Scientist: Which surface of the target, a YokE-like PH domain-containing protein from Bacillaceae, does this minibinder cover?

The target sequence is: MKKIREYLVDVAEEQLRDEVNTTSFTKSELELLPIILEDGETVHRVMSGRADQKLGKLMATNKRVIYLRTYSAGSSDMETFYFGEIQSITQNKTKGLSGQNVDLTFTDITGYAYTVYSILNFSVPSFLEYVHAMNDQ

The starting binder is: EEVFPRIVEEIQEVDENGDGVAVLTEYDDGEIHILIADPDGELHIVLRGWTLEEAKELYRKLVRRILGQ

Colleague: The binder's sheet and loops cover target strands and loops around S48, R50, K54 and L55, while its helix lies against the target stretch from R5 to V20. These structures and all binding effects are computed, with nothing made or measured.

Scientist: What does P39R/W50R do to the starting binder?

Colleague: Predicted binding is much weaker. Binder loop residues P39 and W50 originally rest against target F122 and R5, respectively, and the variant has no reliable placement. An arginine at 50 could repel target R5, but either substitution may be responsible.

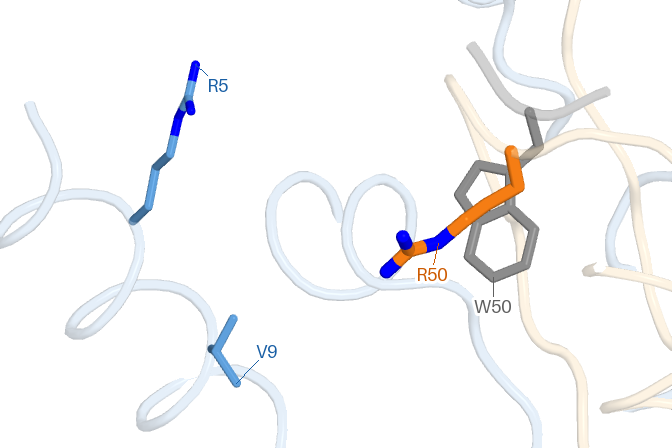
W50R near target R5 and V9, with the old side chain gray, the new one orange and target residues blue. Throughout, dashed lines are the polar contacts of just the one model drawn; a bond that most other predictions lack is treated as absent in the text.

Scientist: And R65Y, in the binder's helix?

Colleague: It gives a far poorer predicted binder. Binder R65 forms a salt bridge with target E13, despite the like charge of target R17 nearby. Tyrosine cannot keep that charge pairing, which may be why the model finds no convincing complex.

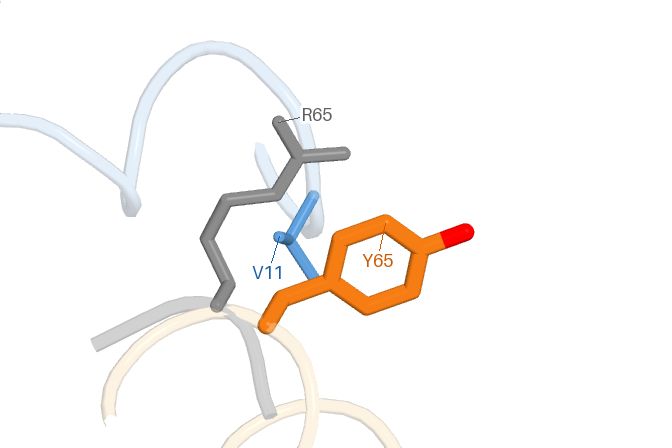
R65Y with target V11, the old binder overlaid on the new pose.

Scientist: How does E42R/L43K/E54H fare?

Colleague: It is much less likely to bind, by the model. Binder E42 hydrogen-bonds to target S48, binder L43 touches target V20, and binder E54 pairs with target R5. Removing both acids and adding positive charges plausibly disrupts these contacts, though the new arrangement is uncertain.

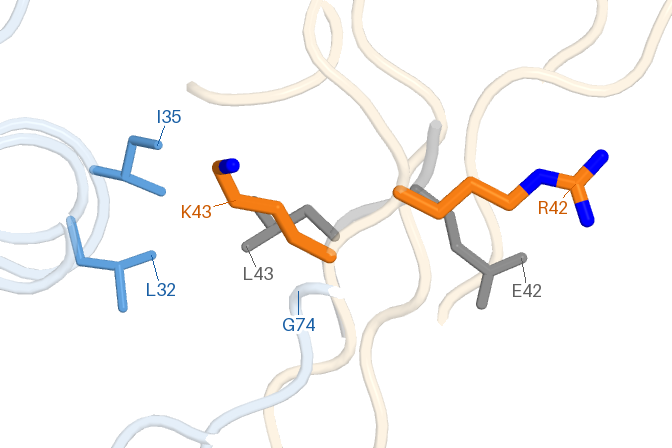
E42R and L43K with target L32, I35 and G74, the old binder overlaid on the new pose.

Scientist: What about the loop substitution R48L?

Colleague: The predicted effect is negative. Binder R48 only grazes target S28, Y71 and S72, and leucine makes no lasting contact. Binder L43 gains target L16, but binder Q12 loses its packing against target L97, and binder V21 leaves target L120 and F122. The cost may therefore be indirect.

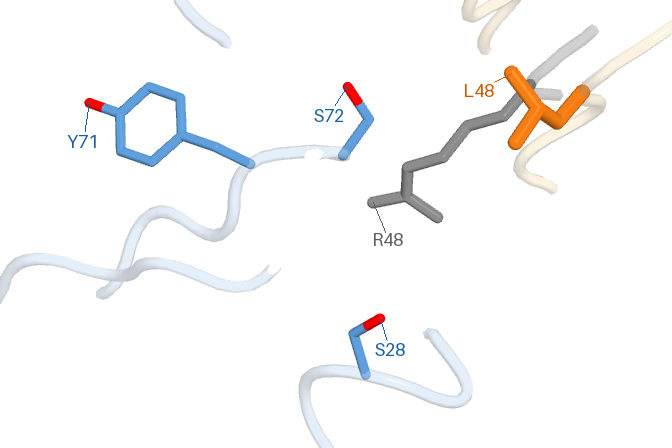
R48L with target S28, Y71 and S72.

Scientist: What happens with E31M/L43Q?

Colleague: The pair is predicted to be severely damaging. Binder E31, in the third strand, forms a salt bridge with target K54 and a hydrogen bond to the backbone of target S72. Methionine lacks that charge, while glutamine puts a polar group where binder L43 meets target V20. Either could explain why the variant docks unreliably.

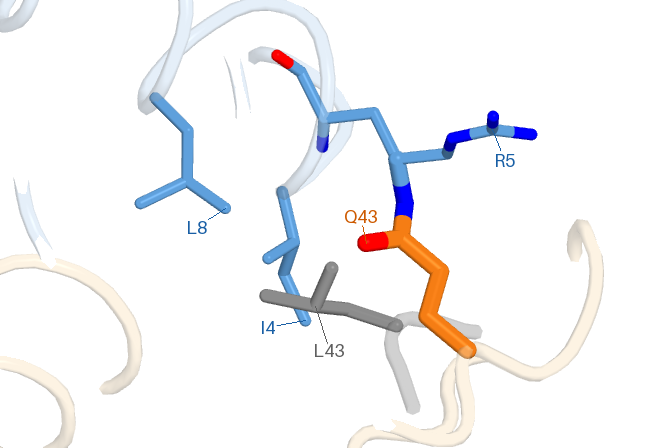
L43Q with target I4, R5 and L8, the old binder overlaid on the new pose.

Scientist: And Q12M/L35F, both in the sheet?

Colleague: This is a much poorer predicted binder, with no trustworthy pose. Methionine gives up the amide with which binder Q12 bonds to the backbone of target L97. Phenylalanine may also be too bulky where binder L35 fits against target S48 and L55.

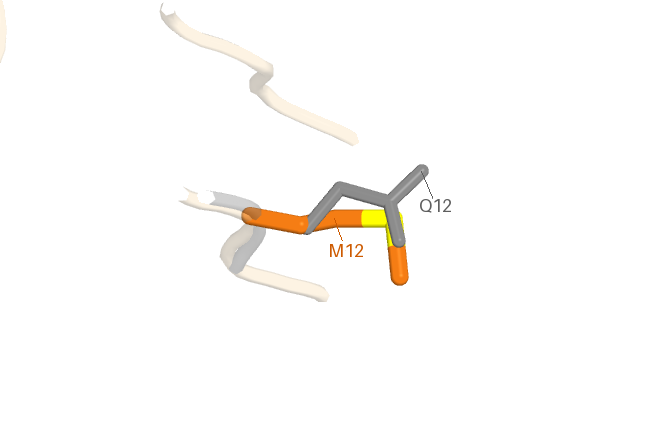
Q12M, the old binder overlaid on the new pose, with no target residue close enough to draw.

Scientist: How about P5I/G20A, in the loops?

Colleague: Predicted binding is stronger, and this becomes the current lead. Binder I5 keeps proline's contact with target Y71 and adds target K54. Binder A20 brushes target I119 and L120, where glycine brushes target F122. The whole binder shifts, gaining a hydrogen bond from its D19 to target N121 and losing its F4 contact with target D52, so neither substitution earns separate credit.

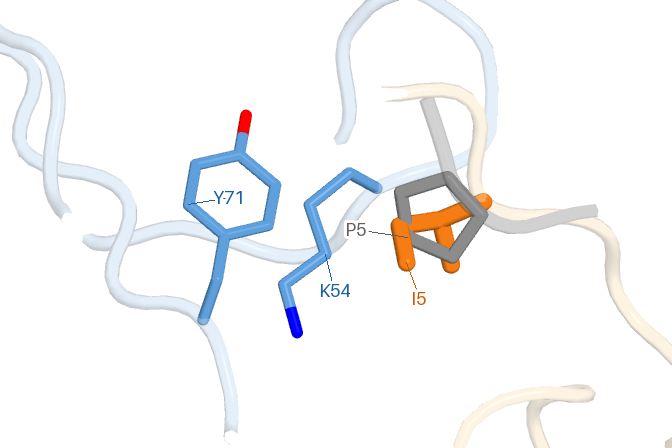
P5I with target K54 and Y71.

Scientist: What does E10R/L58M do to that lead?

Colleague: The predicted effect is strongly negative, and the pose becomes uncertain. Binder E10, in the first strand, forms a salt bridge with target R50, so reversing its charge probably brings repulsion. Replacing helix residue L58, now against target V11, may contribute too.

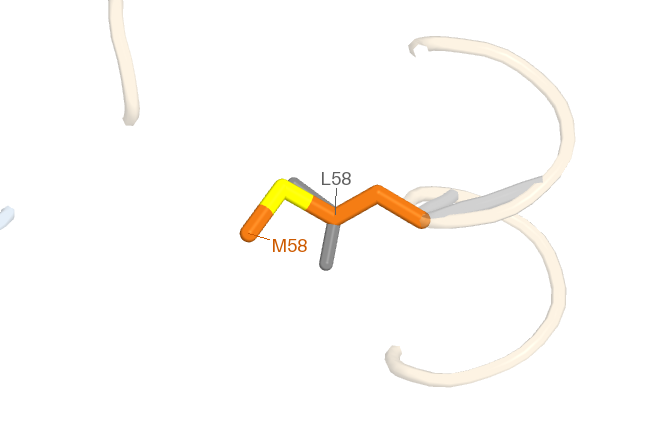
L58M, the old binder overlaid on the new pose, with no target residue within drawing range.

Scientist: And V46L, in the fourth strand?

Colleague: It makes a better predicted binder and is carried forward. Both side chains touch target T26, but the longer leucine may fit it more snugly. Elsewhere, binder Y27 gains packing against target K54 and binder E31 bonds to the backbone of target S72, while binder I45 and W50 lose target V20 and L16, respectively.

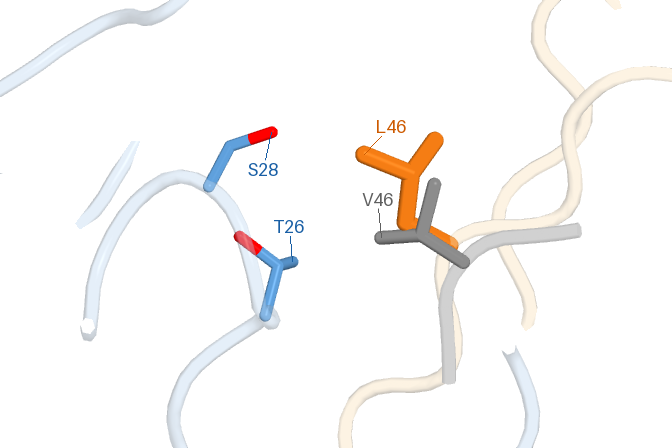
V46L with target T26 and S28.

Scientist: Where does D38E/L43F rank?

Colleague: Its predicted binding is far weaker than the current lead's. Binder D38 forms a salt bridge with target R5, whereas the longer E38 merely skims target F122. Binder L43 nestles against target L8 and T22, whereas F43 hardly reaches target T22 and T23. Charge and hydrophobic character are conserved, which suggests that size or shape matters.

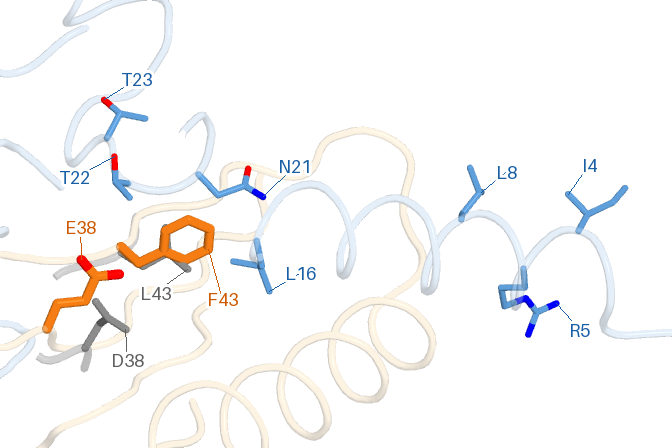
L43F and D38E with target R5, L8, T22 and T23 among their neighbors.

Scientist: What comes of E2I/G41H/R65L?

Colleague: By the model, binding is much less likely. Binder E2 has no stable contact, the backbone of binder G41 bonds to target R5, and binder R65 now lies against target Y7. The variant cannot be placed with confidence, so its contacts cannot identify the cause.

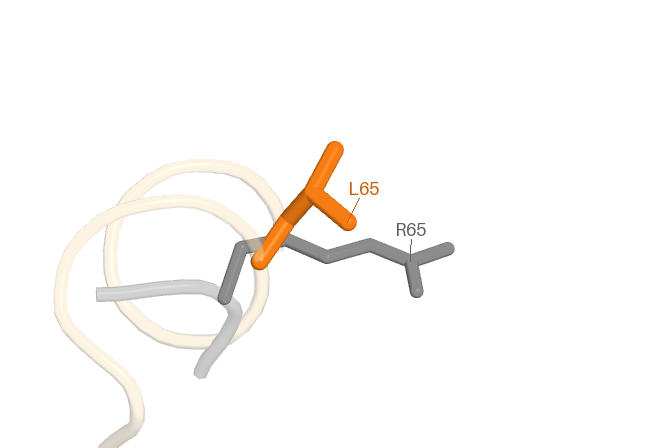
R65L, the old binder overlaid on the new pose, with no target residue near enough to show.

Scientist: And E2I/I5P?

Colleague: That is predicted to be advantageous, giving a new lead that keeps A20 and L46. Binder position 2 still has no steady partner, and the restored P5 touches target K54 and Y71 just as isoleucine does. Binder Y27 trades packing against target L55 for Q53, and binder L43 gains target I4, but the contacts offer no clear explanation.

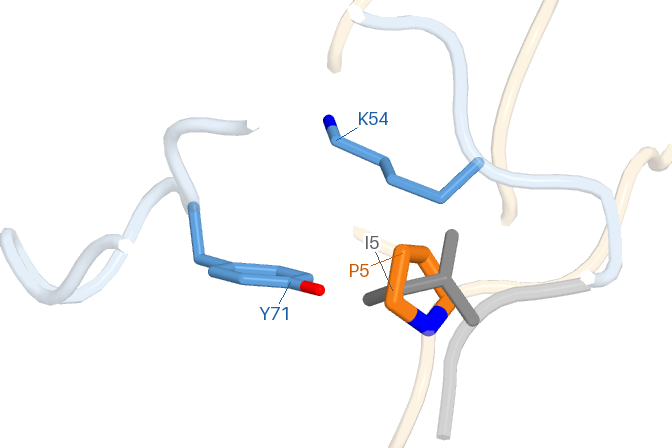
I5P with target K54 and Y71.

Scientist: How does I2E/E42V compare?

Colleague: It is a far poorer predicted binder, without a settled pose. Binder I2 has no regular contact to lose. Binder E42, in the fourth strand, hydrogen-bonds to target S48 and S123 and lies against target M47, L120 and F122. Valine's short side chain cannot form those bonds, making it the likelier cause, though it is not isolated.

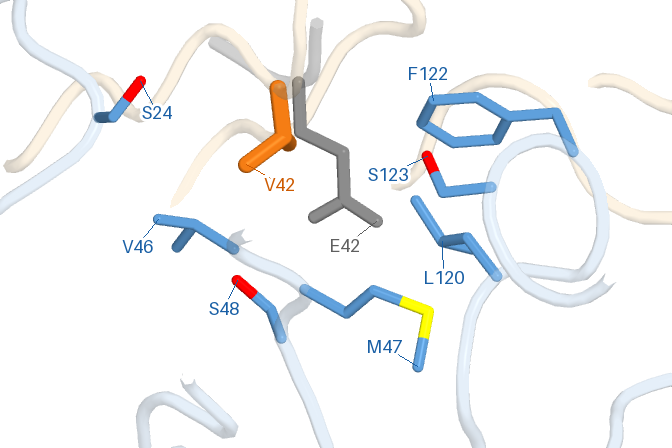
E42V with target S24, V46, M47, S48, L120, F122 and S123.

Scientist: What about D40W/E54W/Q69L?

Colleague: The predicted effect is sharply negative, and no dependable complex emerges. Binder loop residue D40 only grazes target R5, and binder Q69 has no steady partner. Binder E54 now pairs with target R17, a salt bridge tryptophan cannot make. Swapping three polar residues for hydrophobic ones may add to the cost.

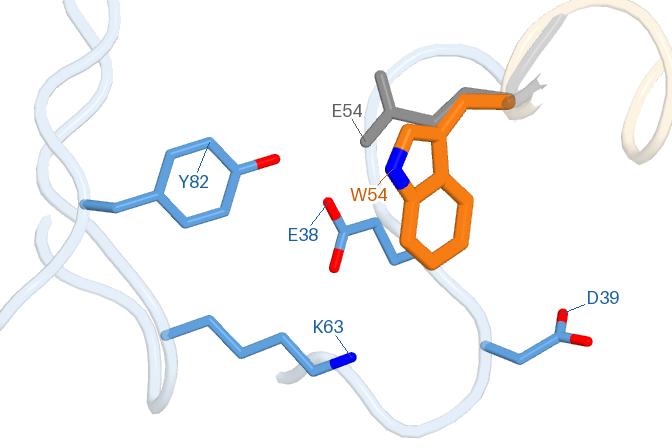
E54W with target E38, D39, K63 and Y82, the old binder overlaid on the new pose.

Scientist: And L46V on its own?

Colleague: Predicted binding becomes much weaker. Valine still touches target T26, but binder D29 loses its hydrogen bond to target S72, binder D38 its salt bridge with target R5, and binder E42 its packing against target S123. Together with V46L, this suggests that leucine helps seat the wider interface.

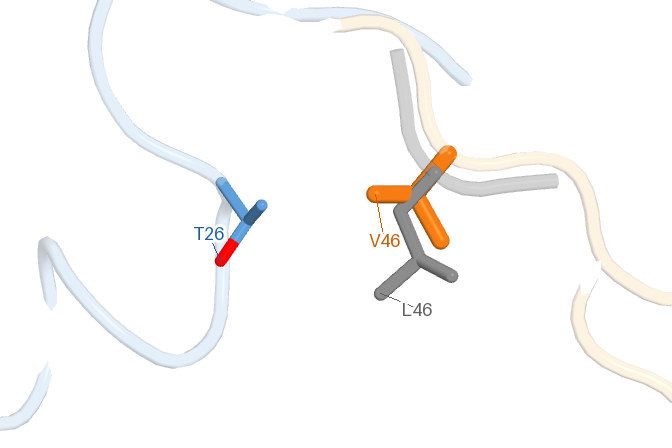
L46V with target T26.

Scientist: What does E10G/L47F/R65H give?

Colleague: It is predicted to be highly damaging, with the placement left unresolved. Glycine removes binder E10's salt bridge with target R50 and hydrogen bonds to target S98, and may loosen the strand. Binder L47 lightly touches target E19 and V20, and binder R65 rests on target Y7, so those substitutions could also matter.

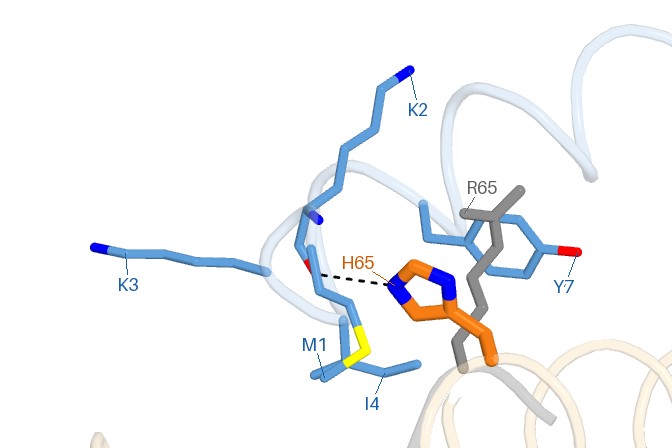
R65H with target M1, K2, K3, I4 and Y7, the old binder overlaid on the new pose.

Scientist: How about A37F/L47H/I66K?

Colleague: The model makes this variant far less likely to bind and gives it no clear pose. Binder A37 sits against target F122, where phenylalanine may crowd it, and lysine puts a charge where binder I66 meets target I4. Binder L47 has only glancing contacts, but its replacement cannot be cleared of blame.

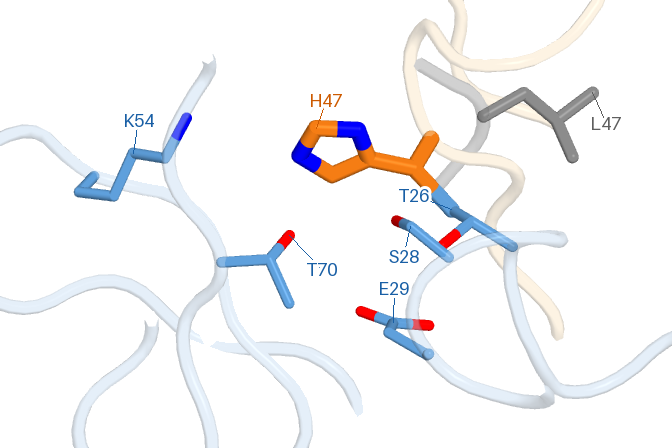
L47H with target T26, S28, E29, K54 and T70, the old binder overlaid on the new pose.

Scientist: And F4I/P39G/G41H?

Colleague: This is a better predicted binder and becomes the current lead. Binder F4 only brushes target Y71, whereas I4 settles against both target D52 and Y71. Binder G39 gains a faint contact with target F122, and H41, like the glycine it replaces, scarcely touches the target. The pose shifts, bringing binder I2 onto target S75 and letting binder Q12 bond to the backbone of target G99. Closer loop packing may help, but no substitution is isolated.

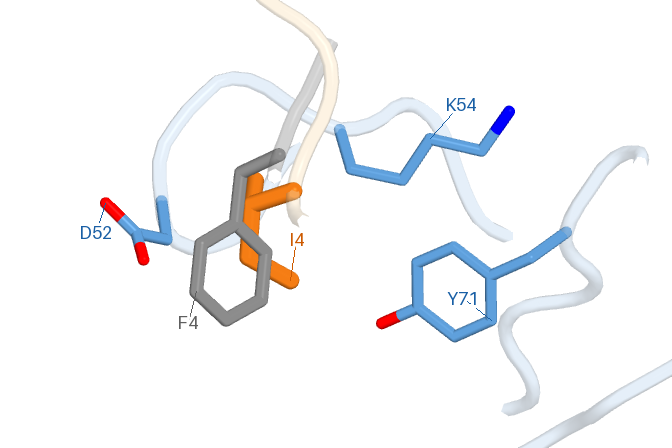
F4I with target D52, K54 and Y71.

Scientist: Which design ranks highest overall?

Colleague: That one, which carries E2I/F4I/G20A/P39G/G41H/V46L and has far stronger predicted binding than the start.

Its sequence is: EIVIPRIVEEIQEVDENGDAVAVLTEYDDGEIHILIADGDHELHILLRGWTLEEAKELYRKLVRRILGQ

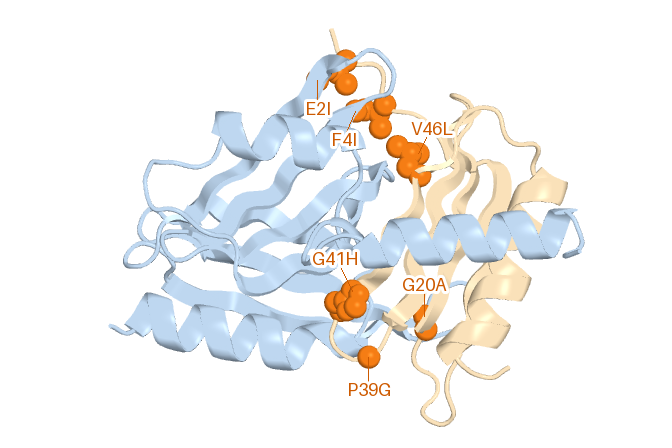
The whole final complex, with the target pale blue, the binder pale orange and side chains that differ from the start as orange spheres.

Scientist: So what does this target want from a binder?

Colleague: The predictions favor acidic side chains facing its basic ones: binder E10, D19, E31 and E57 pair with target R50, K93, K54 and R5, respectively. They also favor hydrogen bonds across the sheet, from binder E42 to target S48, binder H44 to target K57, and binder Y27 to the backbone of target Q53 and L55.

Among hydrophobic positions, the clearest preference is leucine over valine at binder 46, against target T26, because that exchange is isolated in both directions. The best design also places binder L35 against target L55, binder L43 against target L16, and the small binder A37 against target F122, while binder I2, I4 and P5 gather around target Y71.

The predictions disfavor removing or reversing the charge at binder 10 and 42, putting polar or aromatic residues at 43, enlarging 35 or 37, and replacing binder R48, E54 or R65. Apart from R48L and R65Y, those warnings rest on combined substitutions, so each position's share remains an inference.